User: The target is a YCII-related domain-containing protein from Rhodobacterales: MPVANVVMFEFETSADLENWAEWYKRDGPFPNNEISLFVKTGETSAFGIASYPTEEDRVSGGKLRDALVKGDVPFKIKEIIPFGGPVLVEFIDGVLFPKRVK
The starting binder is a nanobody: QLQLVESGGGLVQAGGSLRLSCTASGSTGNMGWFRQGPGKEREFVAYITAVSGNTYYADSVKGRFTISRDNAKNTLYLQMNSLKSEDTAVYYCAAQARIGGKNRLVWGKGTRVTVSS

Structure prediction before any mutation:
């Protein structure tokens, strides 16, 4: 059963949010994620959603994200609030995806 | 099939230096070093991105370790300076690649580093 990181981001400015998106386009995705979304939810706020095949992959992906955002990056984040959990349902283009065993 | 081969591990005294190498058999995306110490879980050490060449480090190695890559040689490096007994571990090279159409992390077999007092 796949698992996901769901991350609430608050950026210092709208430019920081856009810079994160451009940075992720170039240097992402994080390894082992199967789906990765970055959804703008306000002028300076966004949700990141990343799914992984296993809990070990999810934990490693979160640790890598935390290390990367502390590095020399072209954005300033005011707050990151991570959540995690199993992906209970995944439809892609109307098809239950993948043929994942319960 | 992408293969990663590490080398350069060994026994070194505290305060010493080692340079690890990892040669990839084909194209890779982002690459990194991870390690597993005795009785511990595998942990992130350093990461370098393929497009921008940006580098990232775990707090425990920042300022002491330097990751780099030579794309012409398909080789990843880790320069380890000011080594401590806590750095004793098997060091694994990892590379991001598409395997069976999926975004995966491919692992080397590891190279052992032992830091003695």
């Amino acid at each position: 059963m796949p698992v996901a990181n769901v991350v609430m981001f608050e950026f210092e400015t709208s430019a920081d949010l856009e810079n994160w998106a451009e940075w992720y386009k170039r240097d992402g995705p994080f390894p082992n994620n199967e789906i990765s979304l970055f959804v703008k939810t306000g002028e300076t706020s966004a949700f990141g959603i990343a799914s992984y095949p296993t809990e070990e992959d999810r934990v490693s992906g979160g640790k890598l994200r935390d290390a990367l955002v502390k590095g020399d990056v072209p954005f300033k984040i005011k707050e990151i609030i991570p959540f995690g959990g199993p992906v209970l349902v995944e439809f892609i283009d109307g098809v239950l995806f993948p043929k994942r065993v319960k | 099939q992408l293969q990663l081969v590490e080398s350069g591990g060994g026994l070194v005294q505290a305060g010493g230096s080692l340079r690890l190498s990892c040669t990839a058999s084909g194209s890779t995306g982002n690459m990194g070093w991870f390690r597993q110490g005795p009785g511990k879980e595998r942990e992130f050490v350093a990461y370098i991105t393929a497009v921008s060449g940006n580098t990232y480090y775990a707090d425990s190695v920042k300022g002491r370790f330097t990751i780099s890559r030579d794309n012409a040689k398909n080789t990843l490096y880790l320069q380890m300076n000011s080594l401590k007994s806590e750095d004793t571990a098997v060091y694994y090279c990892a590379a991001q690649a598409r395997i069976g159409g999926k975004n995966r992390l491919v692992w080397g077999k590891g190279t052992r580093v032992t830091v003695s007092s």
Where do they meet?

Advisor: The target site spans a helix carrying Trp23, Arg26 and Asp27, the Pro29–Asn33 loop, neighbouring Glu34, and a second helix offering nonpolar Leu64, Ala67 and Leu68 beside Lys70. Numbering is sequential along each chain, with no antibody scheme. All structures and binding changes here are computed predictions, not measurements.

User: What does the first round give, with asparagine in place of binder Gln96 and histidine in place of Asn103?

Advisor: The predicted effect is negative. Both original CDR3 residues hydrogen-bond to the target loop's backbone, and the variant cannot be placed reliably. Neither edit can be blamed separately.

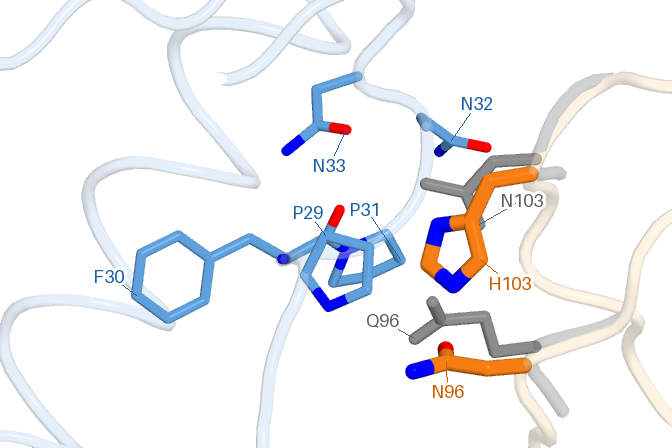
Asn96 and His103 near target Pro29–Asn33, with old side chains gray, new ones orange and target residues blue. The close-ups each come from a single predicted structure, whose polar contacts are dashed; the text goes by what most predictions agree on, which may be fewer bonds.

User: And valine in place of both Tyr47 and Asn103?

Advisor: Computed binding goes down sharply. Framework Tyr47 rests against target Leu64 and Leu68, while Asn103 holds the loop. Valine lacks the former's reach and the latter's polarity, perhaps why no dependable pose emerges.

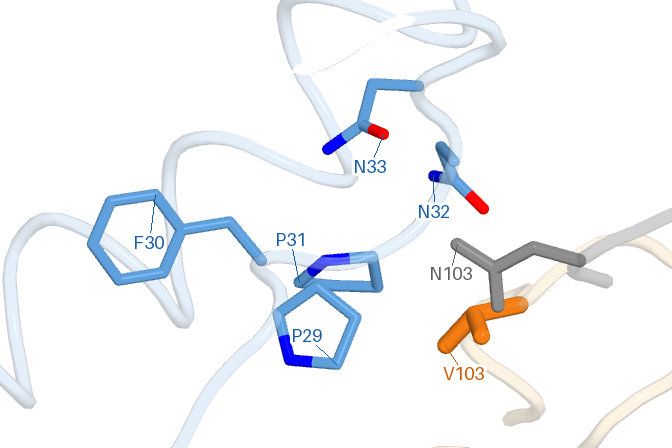
Valine in place of Asn103, near target Pro29–Asn33.

User: What about just isoleucine in place of Asn103?

Advisor: It is far inferior by the score, and its placement is uncertain. A hydrocarbon side chain cannot reproduce asparagine's hydrogen bonds to target Phe30 and Asn33, a plausible cost.

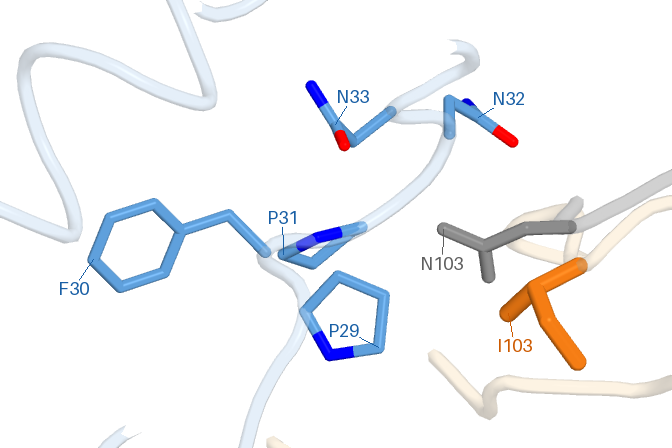
Isoleucine in place of Asn103, near target Pro29–Asn33.

User: Glutamate in place of Leu105, in CDR3?

Advisor: It greatly outperforms the start in silico and becomes the incumbent. Either residue touches target Pro31 and bonds through its backbone to Asn32. Binder Tyr56 loses contact with target Gly71, and Asn103 drops a bond to target Asn33. These contacts don't explain the gain.

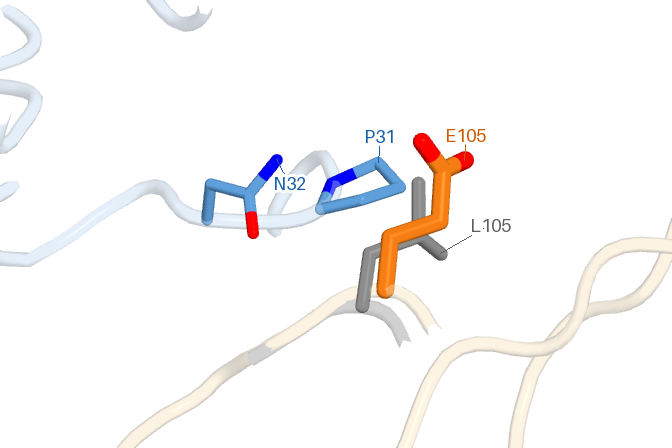
Glutamate in place of Leu105, beside target Pro31 and Asn32.

User: With Glu105 kept, how do arginine in place of Tyr56 and tyrosine in place of Arg104 fare?

Advisor: That design is much less likely to bind, by the model. It gives up Tyr56's hydrogen bond to target Trp23, its packing against Leu68, and Arg104's salt bridge to target Glu34. No reliable pose results, and either edit could be responsible.

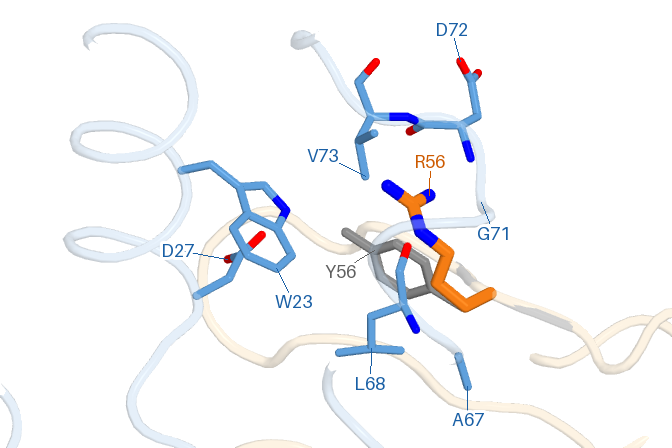
Arginine in place of Tyr56, overlaid on the earlier pose near target Trp23 and Leu68.

User: Proline in place of Asn54, in CDR2?

Advisor: The predicted effect is strongly negative. Asparagine hydrogen-bonds to target Asp27, whereas proline only grazes Asp27 and Trp23. Binder Val51 gains a backbone bond to Asp27, but apparently that cannot offset a rigid residue with no hydrogen to donate.

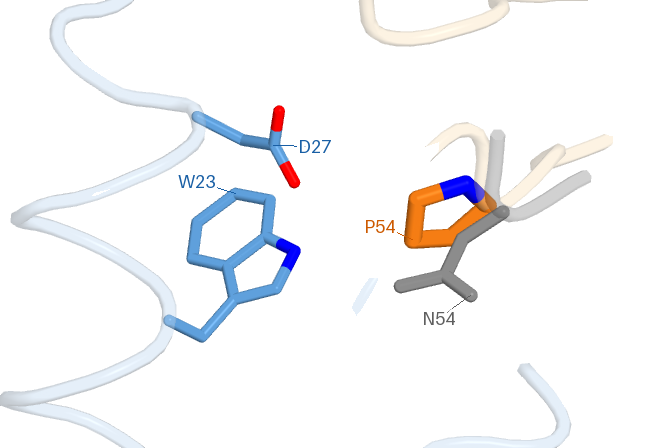
Proline in place of Asn54, beside target Trp23 and Asp27.

User: Alanine in place of Gln96?

Advisor: Computed binding is about level, so the incumbent stays. Alanine keeps the contact with target Pro31 but loses the hydrogen bond to Pro29's backbone, suggesting that bond is dispensable.

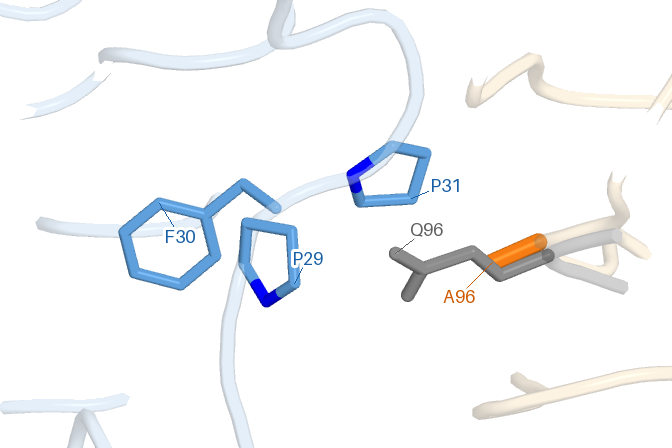
Alanine in place of Gln96, near target Pro29–Pro31.

User: Asparagine in place of Val51, with isoleucine in place of Arg98?

Advisor: The predicted effect is neutral, and neither is kept. Position 51 trades packing against target Arg26 for a hydrogen bond to its backbone. Neither residue at 98 steadily engages the target.

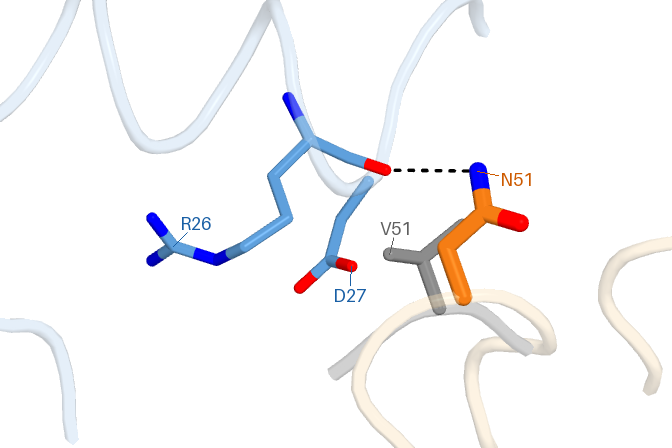
Asparagine in place of Val51, beside target Arg26 and Asp27.

User: What does isoleucine in place of Asn103 do alongside Glu105?

Advisor: It underperforms badly in silico here too. The complex is again uncertain, consistent with a role for asparagine's bonds to the backbone of target Phe30 and Asn33.

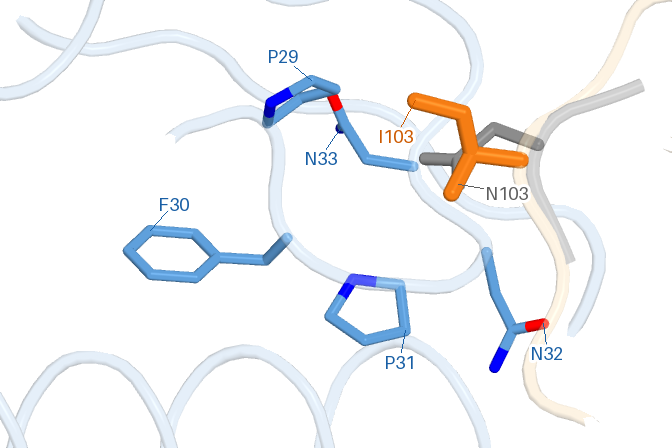
Isoleucine in place of Asn103, overlaid on the earlier pose near target Pro29–Asn33.

User: Arginine in place of the binder's Asn30, in CDR1?

Advisor: Computed binding goes down steeply. Asn30 hydrogen-bonds to the backbone of target Asp27. Long, charged arginine may not fit there, though there is no trustworthy pose to show it.

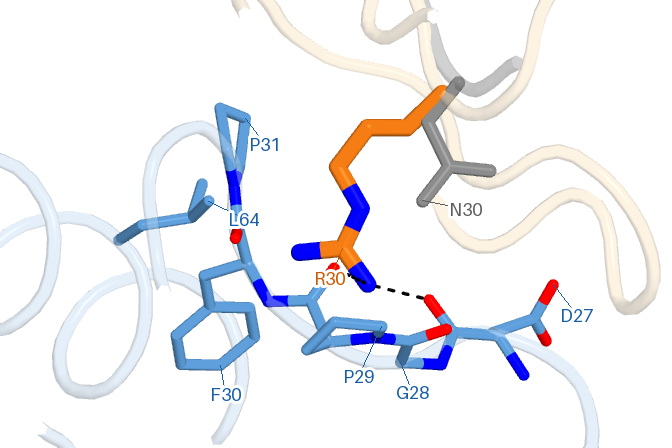
Arginine in place of binder Asn30, near target Asp27–Pro31.

User: Threonine in place of Asn54?

Advisor: This is superior by the score and becomes the incumbent. Position 54 switches its hydrogen bond from target Asp27 to Trp23 and also leans on that ring, which plausibly suits threonine's hydroxyl and methyl groups. Binder Tyr56 loses its own Trp23 bond and reaches target Leu64, Tyr47 moves from target Leu68 to Pro31, and Val51 gains a backbone bond to Asp27.

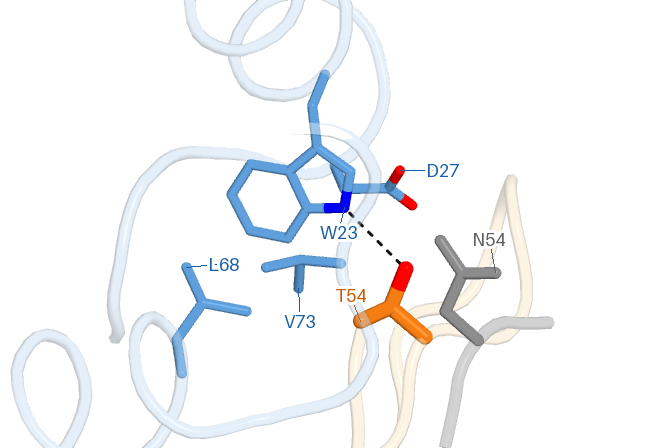
Threonine in place of Asn54, beside target Trp23 and Asp27.

User: Keeping Thr54, what about tryptophan in place of Asn103 and leucine in place of Glu105?

Advisor: The pair roughly ties in silico and is not adopted. Tryptophan lies against target Pro29 instead of bonding to Phe30 and Asn33, while leucine keeps glutamate's contacts. Ring packing may compensate, or leucine may mask a loss.

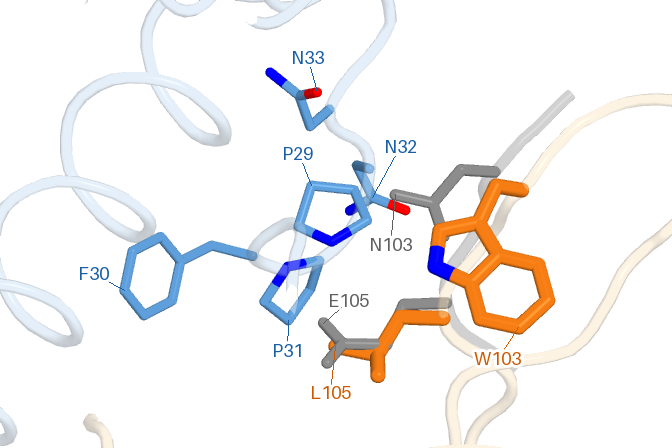
Trp103 and Leu105 near target Pro29–Asn33.

User: Proline in place of Val51?

Advisor: By the model, it is less likely to bind. Proline touches target Arg26 and Asp27 but lacks a backbone NH, and valine's bond to Asp27 disappears. That may cost something in this setting, although binder Asn103 gains contacts with target Pro31 and Asn32.

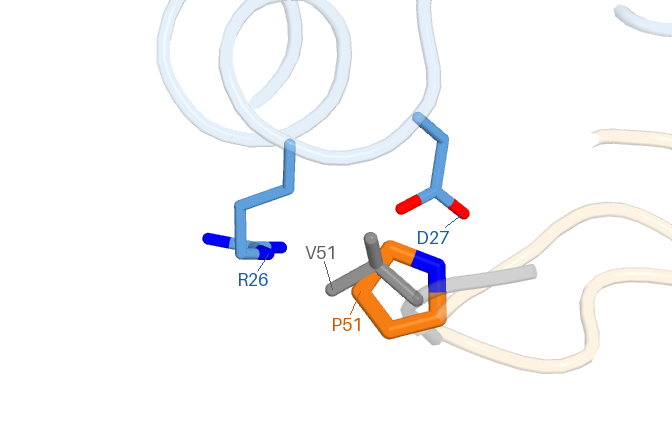
Proline in place of Val51, beside target Arg26 and Asp27.

User: Isoleucine in place of Tyr47, plus methionine in place of Glu105?

Advisor: The result is far inferior by the score. Position 47 leaves target Pro31 for Leu64 and Leu68, methionine also reaches Leu64, and the nanobody shifts. Binder Phe44 loses Leu64, while Val51 and Thr54 lose their hydrogen bonds, so the new nonpolar contacts seem to come at the expense of existing ones.

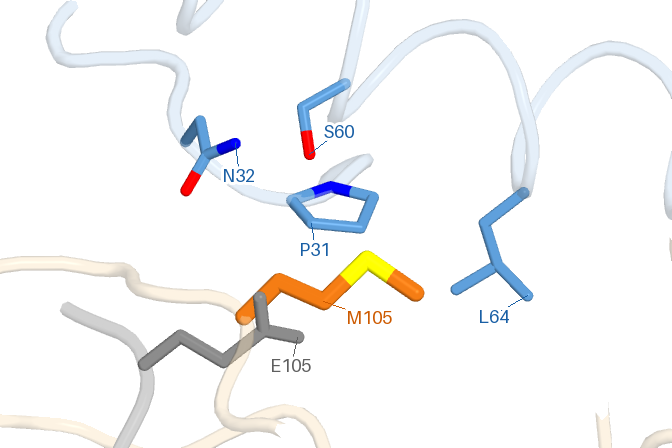
Methionine in place of Glu105, near target Pro31, Asn32 and Leu64.

User: Proline in place of Val51, together with leucine in place of Glu105?

Advisor: Computed binding goes up, and both join Thr54 in the incumbent. Pro51 retains contact with target Arg26, and Leu105 with Pro31. Each position loses its backbone hydrogen bond, while binder Asn103 gains one to target Asn32. Contacts don't explain why the pair helps when proline alone hurts and glutamate beats leucine earlier; the effects appear to depend on context.

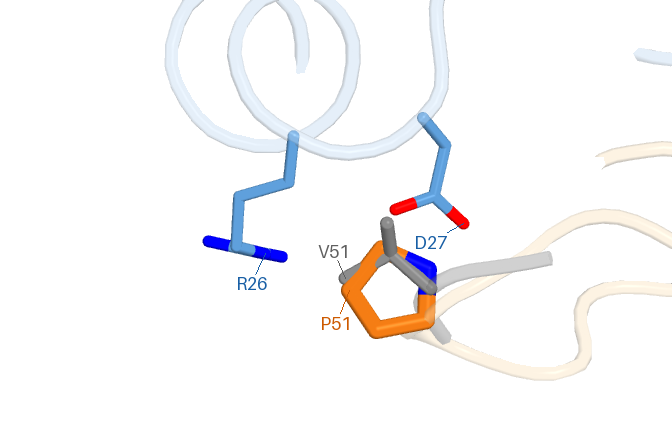
Proline in place of Val51, near target Arg26 and Asp27.

User: From there, tryptophan in place of Leu105?

Advisor: It underperforms by a wide margin in silico. Tryptophan keeps target Pro31 and adds a backbone bond to Asn32, while binder Thr55 gains one to target Asp72. Added contacts don't account for the drop, though bulk might.

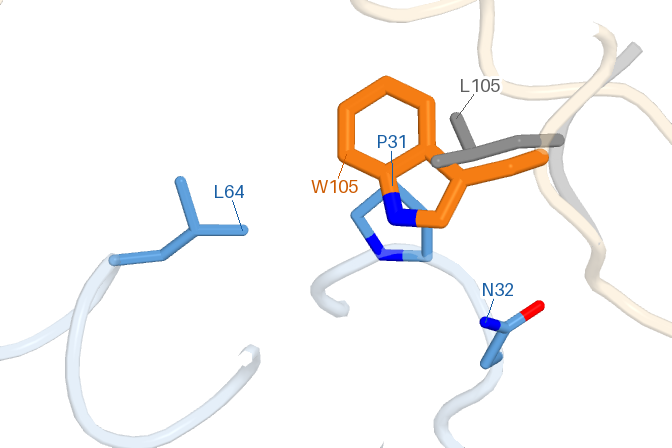
Tryptophan in place of Leu105, near target Pro31, Asn32 and Leu64.

User: Histidine in place of Pro51?

Advisor: Computed binding hardly moves, so proline stays. Histidine still touches target Arg26, and adds hydrogen bonds to Arg26's backbone and, through its own backbone, to Asp27, without evident benefit.

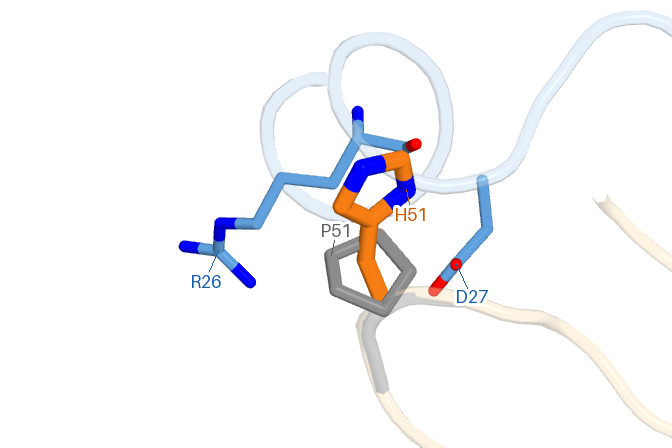
Histidine in place of Pro51, beside target Arg26 and Asp27.

User: Glycine in place of Asn103, with methionine in place of Leu105?

Advisor: This round's predicted effect is negative. Glycine keeps the backbone bond to target Asn32 but loses asparagine's hold on Phe30, Pro31 and Asn33. Methionine keeps Pro31 and adds a backbone bond to Asn32. The missing amide is a plausible cause, but is not isolated.

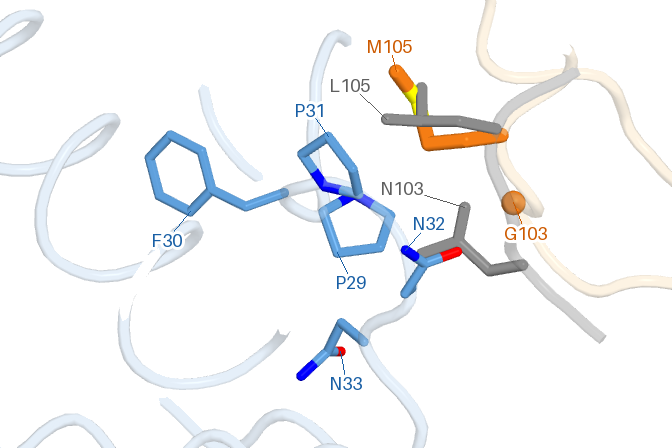
Gly103 and Met105 near target Pro29–Asn33.

User: Tryptophan in place of Ala50, and glutamate in place of Gln96?

Advisor: Together they are inferior by the score. Position 50 only brushes target Arg26 and Asp27 either way. Glutamate keeps target Pro31 but cannot donate glutamine's bond to Pro29, and binder Asn103 loses its hydrogen bonds to the loop. Since alanine is tolerated at 96, that wider disruption may matter more.

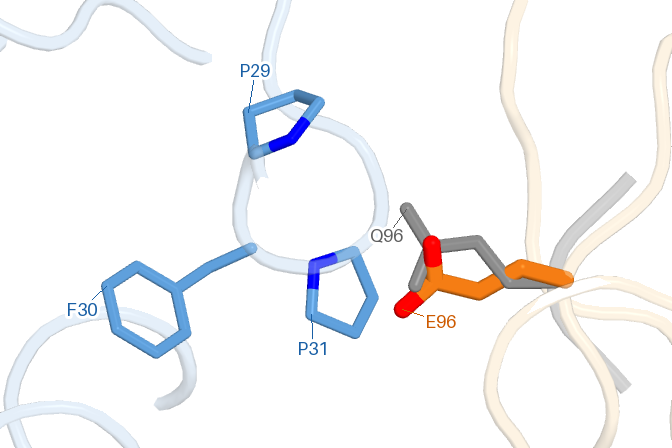
Glutamate in place of Gln96, near target Pro29–Pro31.

User: Which design is best overall?

Advisor: The one with proline in place of Val51 and threonine in place of Asn54, with Leu105 restored: QLQLVESGGGLVQAGGSLRLSCTASGSTGNMGWFRQGPGKEREFVAYITAPSGTTYYADSVKGRFTISRDNAKNTLYLQMNSLKSEDTAVYYCAAQARIGGKNRLVWGKGTRVTVSS
It far outperforms the start in silico, and its interface is predicted with confidence.

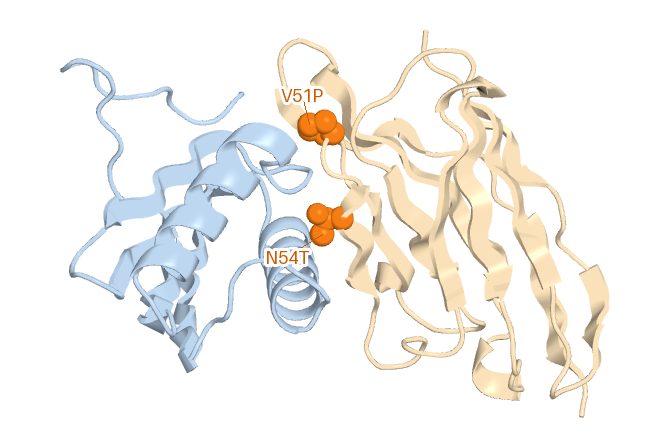
The final complex, with the target pale blue, the binder pale orange and side chains differing from the start as orange spheres.

User: What does this target want from a binder?

Advisor: The predictions favor compact polar groups along the target's Trp23–Asp27 helix: binder Asn30, Thr49 and Ser52 bonding to Asp27, and Thr54 to Trp23. At the target loop, they favor Asn103's amide for backbone hydrogen bonds, with binder Tyr47, Gln96 and Leu105 around Pro31, though alanine suffices at 96. The binder's aromatic Phe44 and Tyr56 cover the nonpolar helix face, while its Asp59 and Arg104 pair with target Lys70 and Glu34.

Positions 51 and 105 are best judged together, since proline at 51 is favored with leucine at 105 but not with glutamate. The predictions argue against isoleucine at 103, arginine at 30, proline at 54 and tryptophan at 105. Replacing Tyr47, Tyr56 or Arg104 also looks risky, though that evidence comes only from paired edits.